Q: Which surface of the target does this nanobody cover?

A: A mostly helical patch on the bacterial nitrogen regulatory protein P-II, where nonpolar and charged side chains lie together. All structures and outcomes here are computed predictions, not measurements.

Q: Here are the sequences, each numbered consecutively from its first residue, so standard antibody numbering does not apply.

Target: MDGLKLYTVKKVEIVVGGEHLKFVKTLLDDVRVSGYTIIPNVSGKGHSGFHEGHLMFNDVNTLVMVITVVPDTWVETILAGLAPLFERYSGVVFVSDVQVSRREYFGEDAKRTP

Starting binder: QVQLQESGGGLVQPGGSLRLSCAASGFTFSAFPMSWVRQAPGEGREWVSYINANGSTTYYADSVKGRFTIARDNVKNTLYLLMDSLKSDDTAVYYCARLYRPSGPEPADREYAVWGQGTQVTVSS

Predicted structure:
Amino acid sequence: MDGLKLYTVKKVEIVVGGEHLKFVKTLLDDVRVSGYTIIPNVSGKGHSGFHEGHLMFNDVNTLVMVITVVPDTWVETILAGLAPLFERYSGVVFVSDVQVSRREYFGEDAKRTP
Amino acid sequence: QVQLQESGGGLVQPGGSLRLSCAASGFTFSAFPMSWVRQAPGEGREWVSYINANGSTTYYADSVKGRFTIARDNVKNTLYLLMDSLKSDDTAVYYCARLYRPSGPEPADREYAVWGQGTQVTVSS
Repeated sequence: MDGLKLYTVKKVEIVVGGEHLKFVKTLLDDVRVSGYTIIPNVSGKGHSGFHEGHLMFNDVNTLVMVITVVPDTWVETILAGLAPLFERYSGVVFVSDVQVSRREYFGEDAKRTP
Repeated sequence: QVQLQESGGGLVQPGGSLRLSCAASGFTFSAFPMSWVRQAPGEGREWVSYINANGSTTYYADSVKGRFTIARDNVKNTLYLLMDSLKSDDTAVYYCARLYRPSGPEPADREYAVWGQGTQVTVSS
């Protein structure tokens, strides 16, 4: 099993109404995460009922998913930053372990590229 | 528009007390750990204290332990430093700073994201 060495980090998946996307993006930028992915037009069923992910024209009421991969010790800051939002609005966060081959791309030691 | 503004500095006699405040705006204050850092004339910056996002964990430099108390009010978006039993060695400009993430007790320089402009504390007879 010689080959790529794997490192455990956390995947954080944040599902919110589309009108809150700017709040989530601003939070992740303030934490200085190495990157995030936005998946628009997400559908699902949650505590507040079913949400349709594909809607017509400028529909800020659709769900979006924002995905970031971070070191374990950063999850606390992200969750704390989301707490004020989730006190007032529906949303969910999934946190899971994932393994990556390039630890230096995900965290405070992330390689700086111009 | 991210801003930290310190206030409450001044001139006090040895043994006196001061309360410093740091008003935060433009970011989710309750998410981030904060520190106080001071700089005496002609010297480098010296870390003073650290508080985590919800205020449950605090750390102090040995030079201030037992005399200074860090606190935060996440409703008013304000960080505090309560300074008792002040000494001449405490004379410095005091800065509040926001960190990117937890990195205490004493954060590395690269962990500081935002700095205030500072407030002068002078302890003199």

Round 1 is Y100I+R101V, in the binder's CDR3 loop. What do the original residues touch, and what happens?

A: Y100 lies against target R32 and hydrogen-bonds to it. Binder R101 rests on target V31 and W74 and bonds to the V31 backbone. The variant ranks far lower than the baseline, the best design so far, and is dropped. It has no reliable pose, but neither new side chain can hydrogen-bond, which may explain the loss.

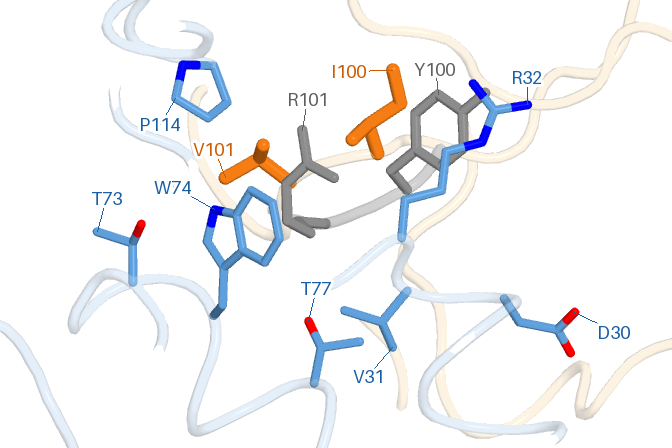
Y100I+R101V near target V31, R32 and W74, with old side chains gray, new ones orange and target residues blue. The close-ups each come from a single predicted structure, whose polar contacts are dashed; the text goes by what most predictions agree on, which may be fewer bonds.

Q: What about R98Y+Y100K in round 2?

A: R98, also in CDR3, donates a hydrogen bond to the backbone of target D30, while binder Y100 meets target R32. Predicted affinity is much lower, and the new contacts are uncertain. Tyrosine may miss the backbone bond, and lysine would bring a positive charge next to the target's arginine.

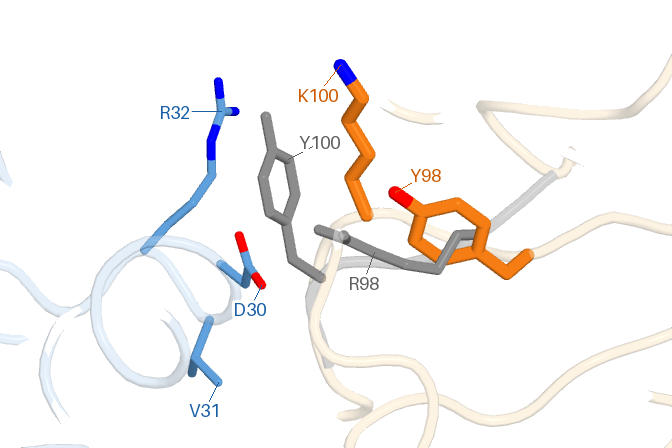
R98Y+Y100K beside target D30, V31 and R32.

Q: Round 3 is Y100V+P102N. How does it fare?

A: It changes the ring on target R32 and a CDR3 proline that grazes target T73, E76 and T77. The pair is expected to hurt. V100 still touches R32, without the hydrogen bond, and N102 bonds to E76. Elsewhere, binder T28 settles on target G81, and binder E111 is no longer near the like charge of target E108. However, binder R98 loses its backbone bond and binder R101 its packing on target V31. Those losses seem to outweigh the gains.

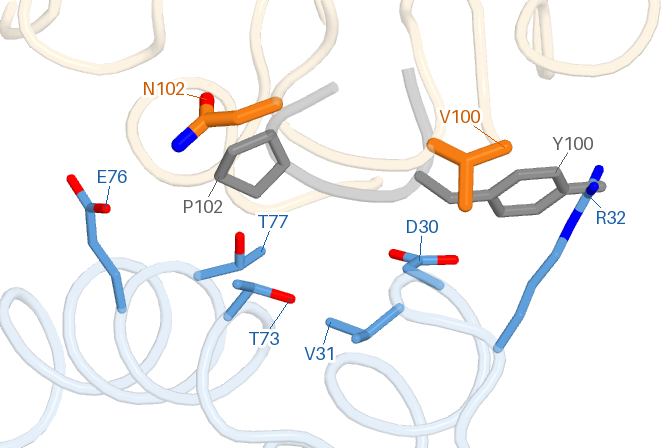
Y100V+P102N with target R32, T73, E76 and T77.

Q: And Y100F+R101T in round 4?

A: These positions cover target R32, V31 and W74, and the change is predicted to diminish binding sharply. No dependable pose emerges. Phenylalanine keeps the ring without its hydroxyl, and threonine lacks arginine's reach, so either could be responsible.

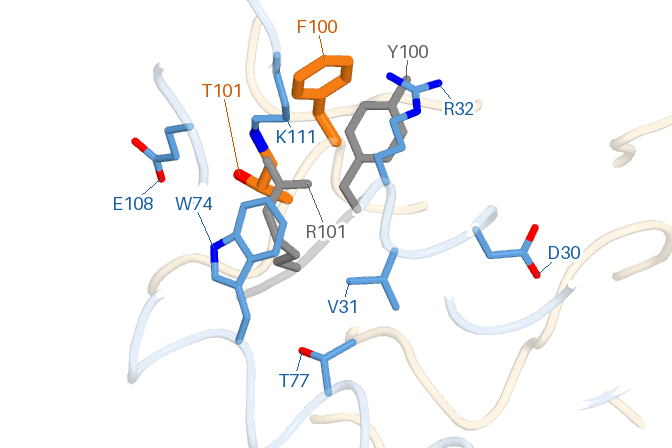
Y100F+R101T near target V31, R32 and W74.

Q: What does R98S+R110L do in round 5?

A: R98 holds the backbone of target D30, whereas R110, further along CDR3, only brushes target E108. The design ranks far lower and cannot be placed with confidence. Serine is probably too short for the backbone bond, and removing two positive charges may weaken attraction to these acidic residues.

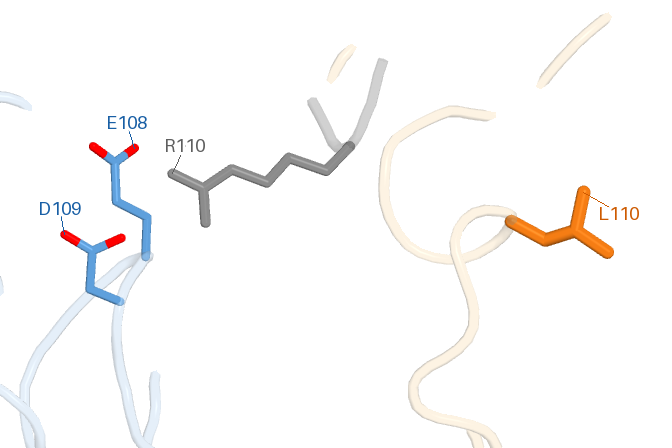
R110L, overlaid on the earlier design's pose, near target E108 and D109.

Q: Round 6 brings F27L+F32Y. Where do those sit?

A: Both are in CDR1. F27 skims target D30, while F32 nestles among target L27, D30, V31 and T77. Replacing them is expected to hurt badly. The resulting geometry is unclear, but tyrosine's extra hydroxyl may fit poorly in that partly nonpolar spot.

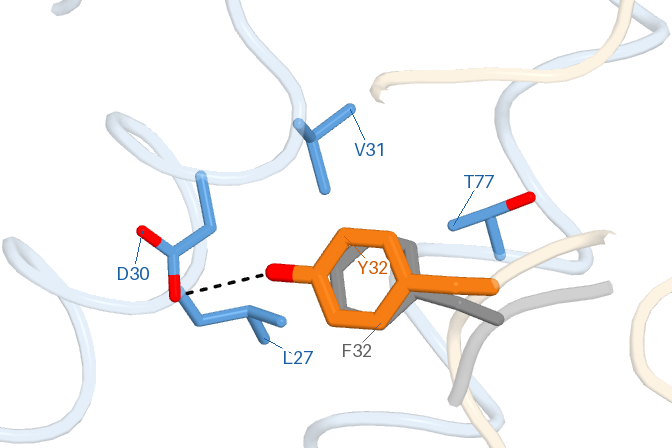
F32Y among target L27, D30, V31 and T77.

Q: How does F27K+R98Y compare in round 7?

A: Both original residues meet target D30, F27 lightly and R98 through its hydrogen bond. Predicted affinity falls far below the baseline, with no trustworthy pose. Lysine could in principle pair with aspartate, but any such benefit appears too small to offset losing the arginine and the phenylalanine.

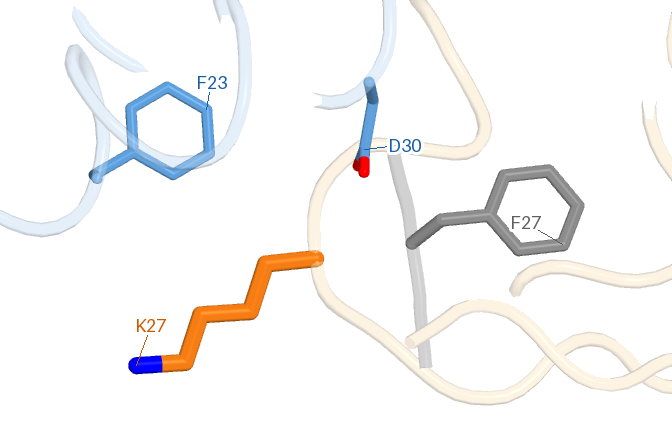
F27K beside target F23 and D30.

Q: What follows from R101G+R110D in round 8?

A: R101 lies on target V31 and W74, and R110 just reaches target E108. This pair is predicted to diminish binding greatly, leaving the binder's placement unresolved. Glycine offers no side chain to pack and may loosen the loop, while aspartate could repel E108.

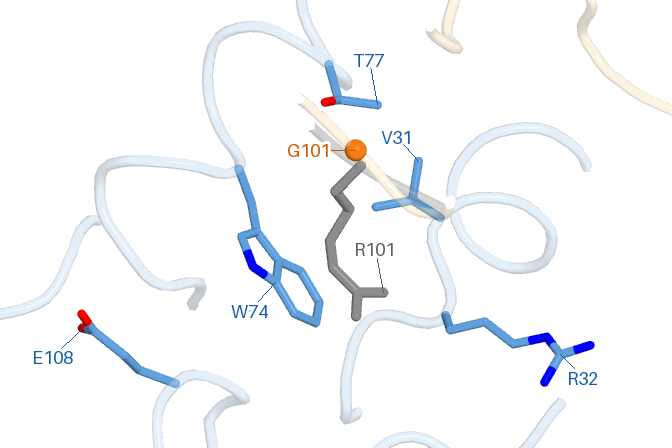
R101G near target V31, R32 and W74.

Q: And two histidines, F27H+R101H, in round 9?

A: They replace the light touch on target D30 and the arginine on target V31 and W74. The variant ranks lower, though less severely than the other designs that replace R101. Histidine might preserve some packing, but without a reliable pose, contacts cannot explain the difference.

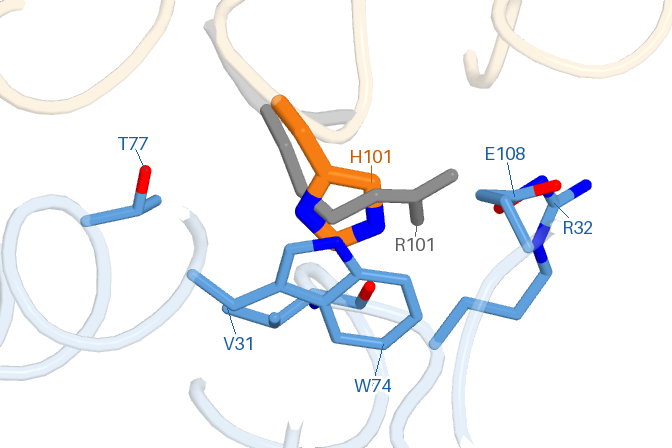
R101H with target V31, R32 and W74.

Q: Round 10 combines F32Y+R101G. What is the result?

A: The original side chains share target V31, with F32 also reaching target L27 and R101 target W74. Predicted affinity is far lower. The new arrangement is uncertain, though disturbing two loops around the same valine is a plausible cause.

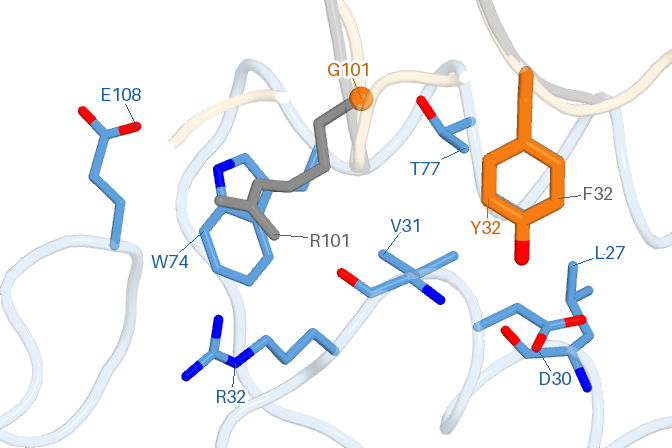
F32Y+R101G, overlaid on the earlier design's pose, near target L27, V31 and W74.

Q: What about A31V+R110Y in round 11?

A: A31, in CDR1, makes glancing contact with target L27, T77, A80 and G81, as R110 does with target E108. The pair is expected to hurt considerably, and no clear pose results. There may be little room beyond alanine's methyl group, although the tyrosine could also be responsible.

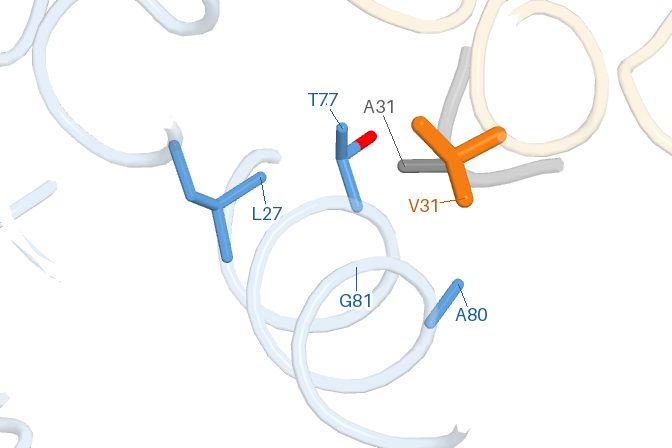
A31V among target L27, T77, A80 and G81.

Q: Round 12 is F32Y+Y100F. What does exchanging those aromatics do?

A: F32 sits by target L27 and V31, and Y100 bonds to target R32. Although one ring merely gains a hydroxyl and the other loses one, the design ranks much lower. Its contacts are unresolved, but the exchange may put a polar group where it lacks a partner and remove one that has a partner.

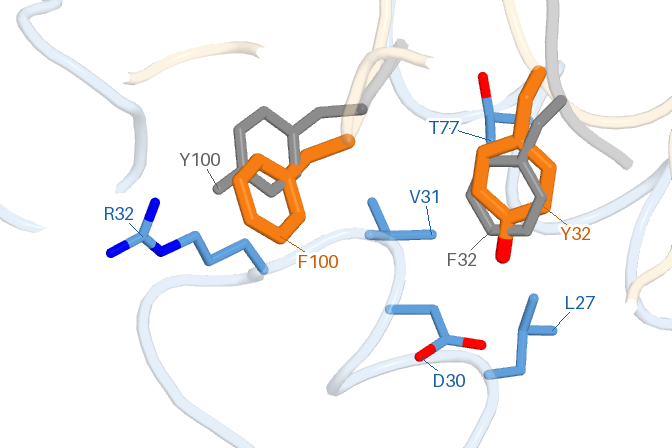
F32Y+Y100F beside target L27, V31 and R32.

Q: How does T28W+A31Q fare in round 13?

A: T28, in CDR1, lightly touches target F23, G81 and P84, and A31 lies nearby, over target T77 and A80. The replacements are predicted to diminish binding steeply. With no firm pose, crowding is only a guess, but both put much larger side chains close to a target helix.

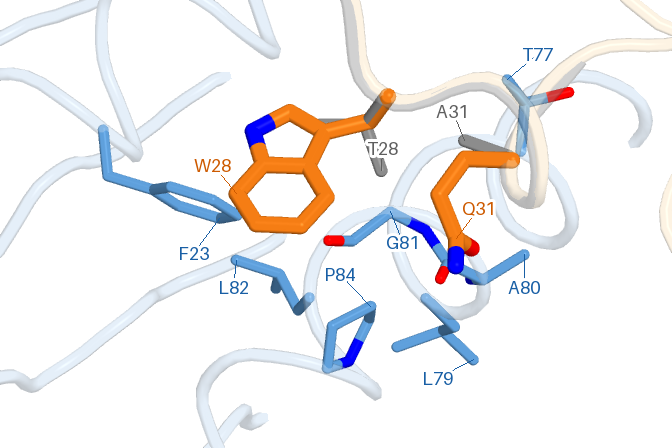
T28W+A31Q, overlaid on the earlier design's pose, near target F23, T77, A80, G81 and P84.

Q: And F32Y+Y100V in round 14?

A: Again these are the rings on target V31 and R32. Predicted affinity is much lower, and the pose is in doubt. Y100V accompanies a smaller loss in round 3, which casts suspicion on F32Y, though neither is tested alone.

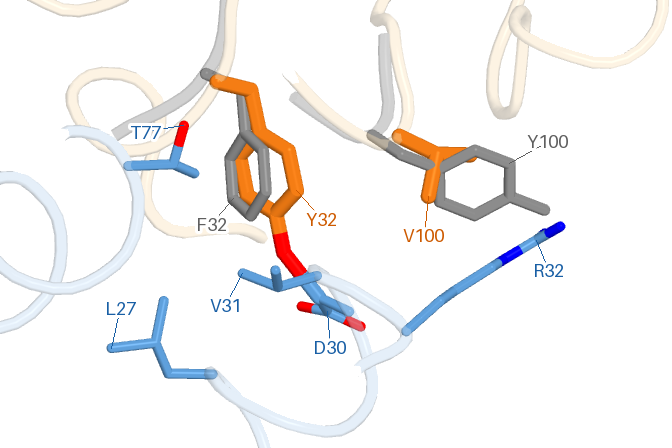
F32Y+Y100V with target L27, V31, R32 and T77.

Q: Round 15 is R98K+E111Q. What changes?

A: R98 bonds to the backbone of target D30, and E111, in CDR3, sits near the similarly negative target E108. The variant ranks far lower and has no settled pose. Glutamine should ease the repulsion, so the loss may mean that position 98 needs arginine's reach and bonding geometry as well as its charge. E111 could also have a role within the loop.

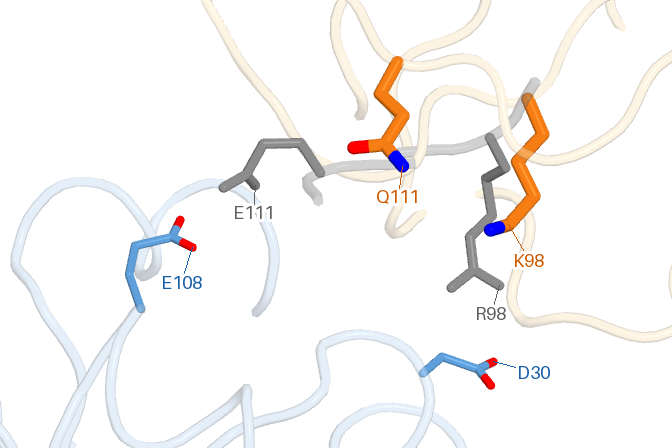
R98K+E111Q near target D30 and E108.

Q: What is the baseline for round 16, and how does S30V+A53V compare?

A: It is still the starting design. S30, in CDR1, grazes target A80 and P84, while A53, in CDR2, has no consistent target contact. The pair is predicted to boost binding greatly and becomes the baseline. V30 now rests on P84, and V53 on target E76 and A80. Binder T28 also packs against target G81, and the backbone of binder A31 gains a hydrogen bond to target T77. The compact, nonpolar valines probably fill spare room along the helical surface and help seat CDR1, though their separate contributions are unknown.

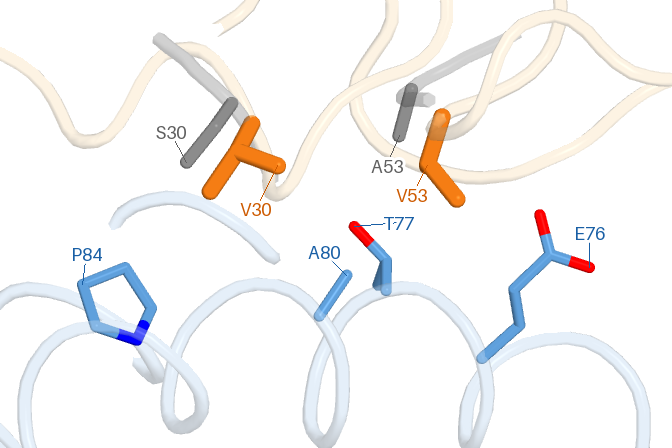
S30V+A53V beside target E76, T77, A80 and P84.

Q: Round 17 adds T28I+R110Q to that baseline. What happens?

A: Here T28 contacts target G81, and R110 has no steady partner on the target. Predicted affinity is higher, so both replacements are kept. I28 retains G81 and also reaches target F23 and L27, while Q110 makes no lasting contact. Isoleucine's larger nonpolar surface plausibly suits those hydrophobic residues, but an effect of the glutamine cannot be excluded.

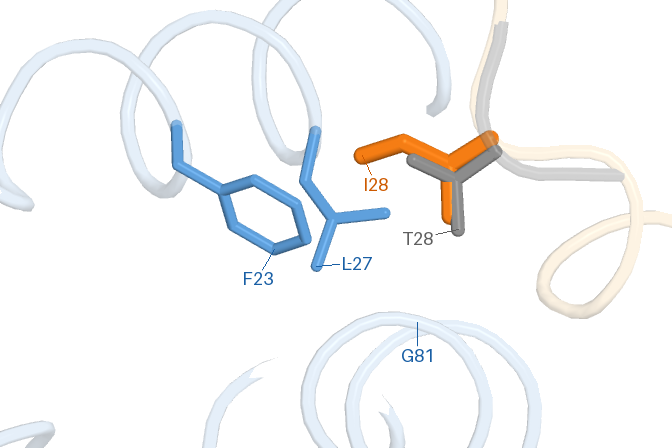
T28I with target F23, L27 and G81.

Q: Which design ranks highest overall?

A: The one carrying T28I+S30V+A53V+R110Q. It ranks far higher than the start, and its interface is predicted with confidence.

Its sequence: QVQLQESGGGLVQPGGSLRLSCAASGFIFVAFPMSWVRQAPGEGREWVSYINVNGSTTYYADSVKGRFTIARDNVKNTLYLLMDSLKSDDTAVYYCARLYRPSGPEPADQEYAVWGQGTQVTVSS

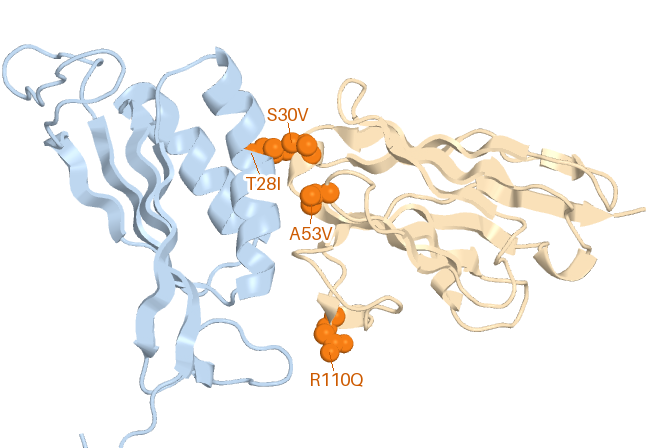
The final complex, with the target pale blue, the binder pale orange and side chains that differ from the start as orange spheres.

Q: What does this target want from a binder?

A: The predictions favor modest, branched nonpolar side chains where contact is initially sparse: isoleucine at binder position 28 against target F23, L27 and G81, valine at 30 on target P84, and valine at 53 on target A80.

They also favor keeping the existing core. In the best design, binder F32 covers target D30 and V31, and the small binder A31 bonds through its backbone to target T77. In CDR3, R98 bonds to the target D30 backbone, the Y100 ring lies on target R32, the long R101 side chain meets target W74, and P102 rests on target E76 and T77. The starting hydrogen bonds of Y100 and R101 no longer appear, so their packing may matter more.

Designs that replace binder R98, Y100 or R101, add a hydroxyl at position 32, or enlarge position 31 all rank lower, even with conservative substitutions. Because the replacements come in pairs, blame on any single one is an inference, but the predictions favor avoiding them and extending nonpolar contact around that core.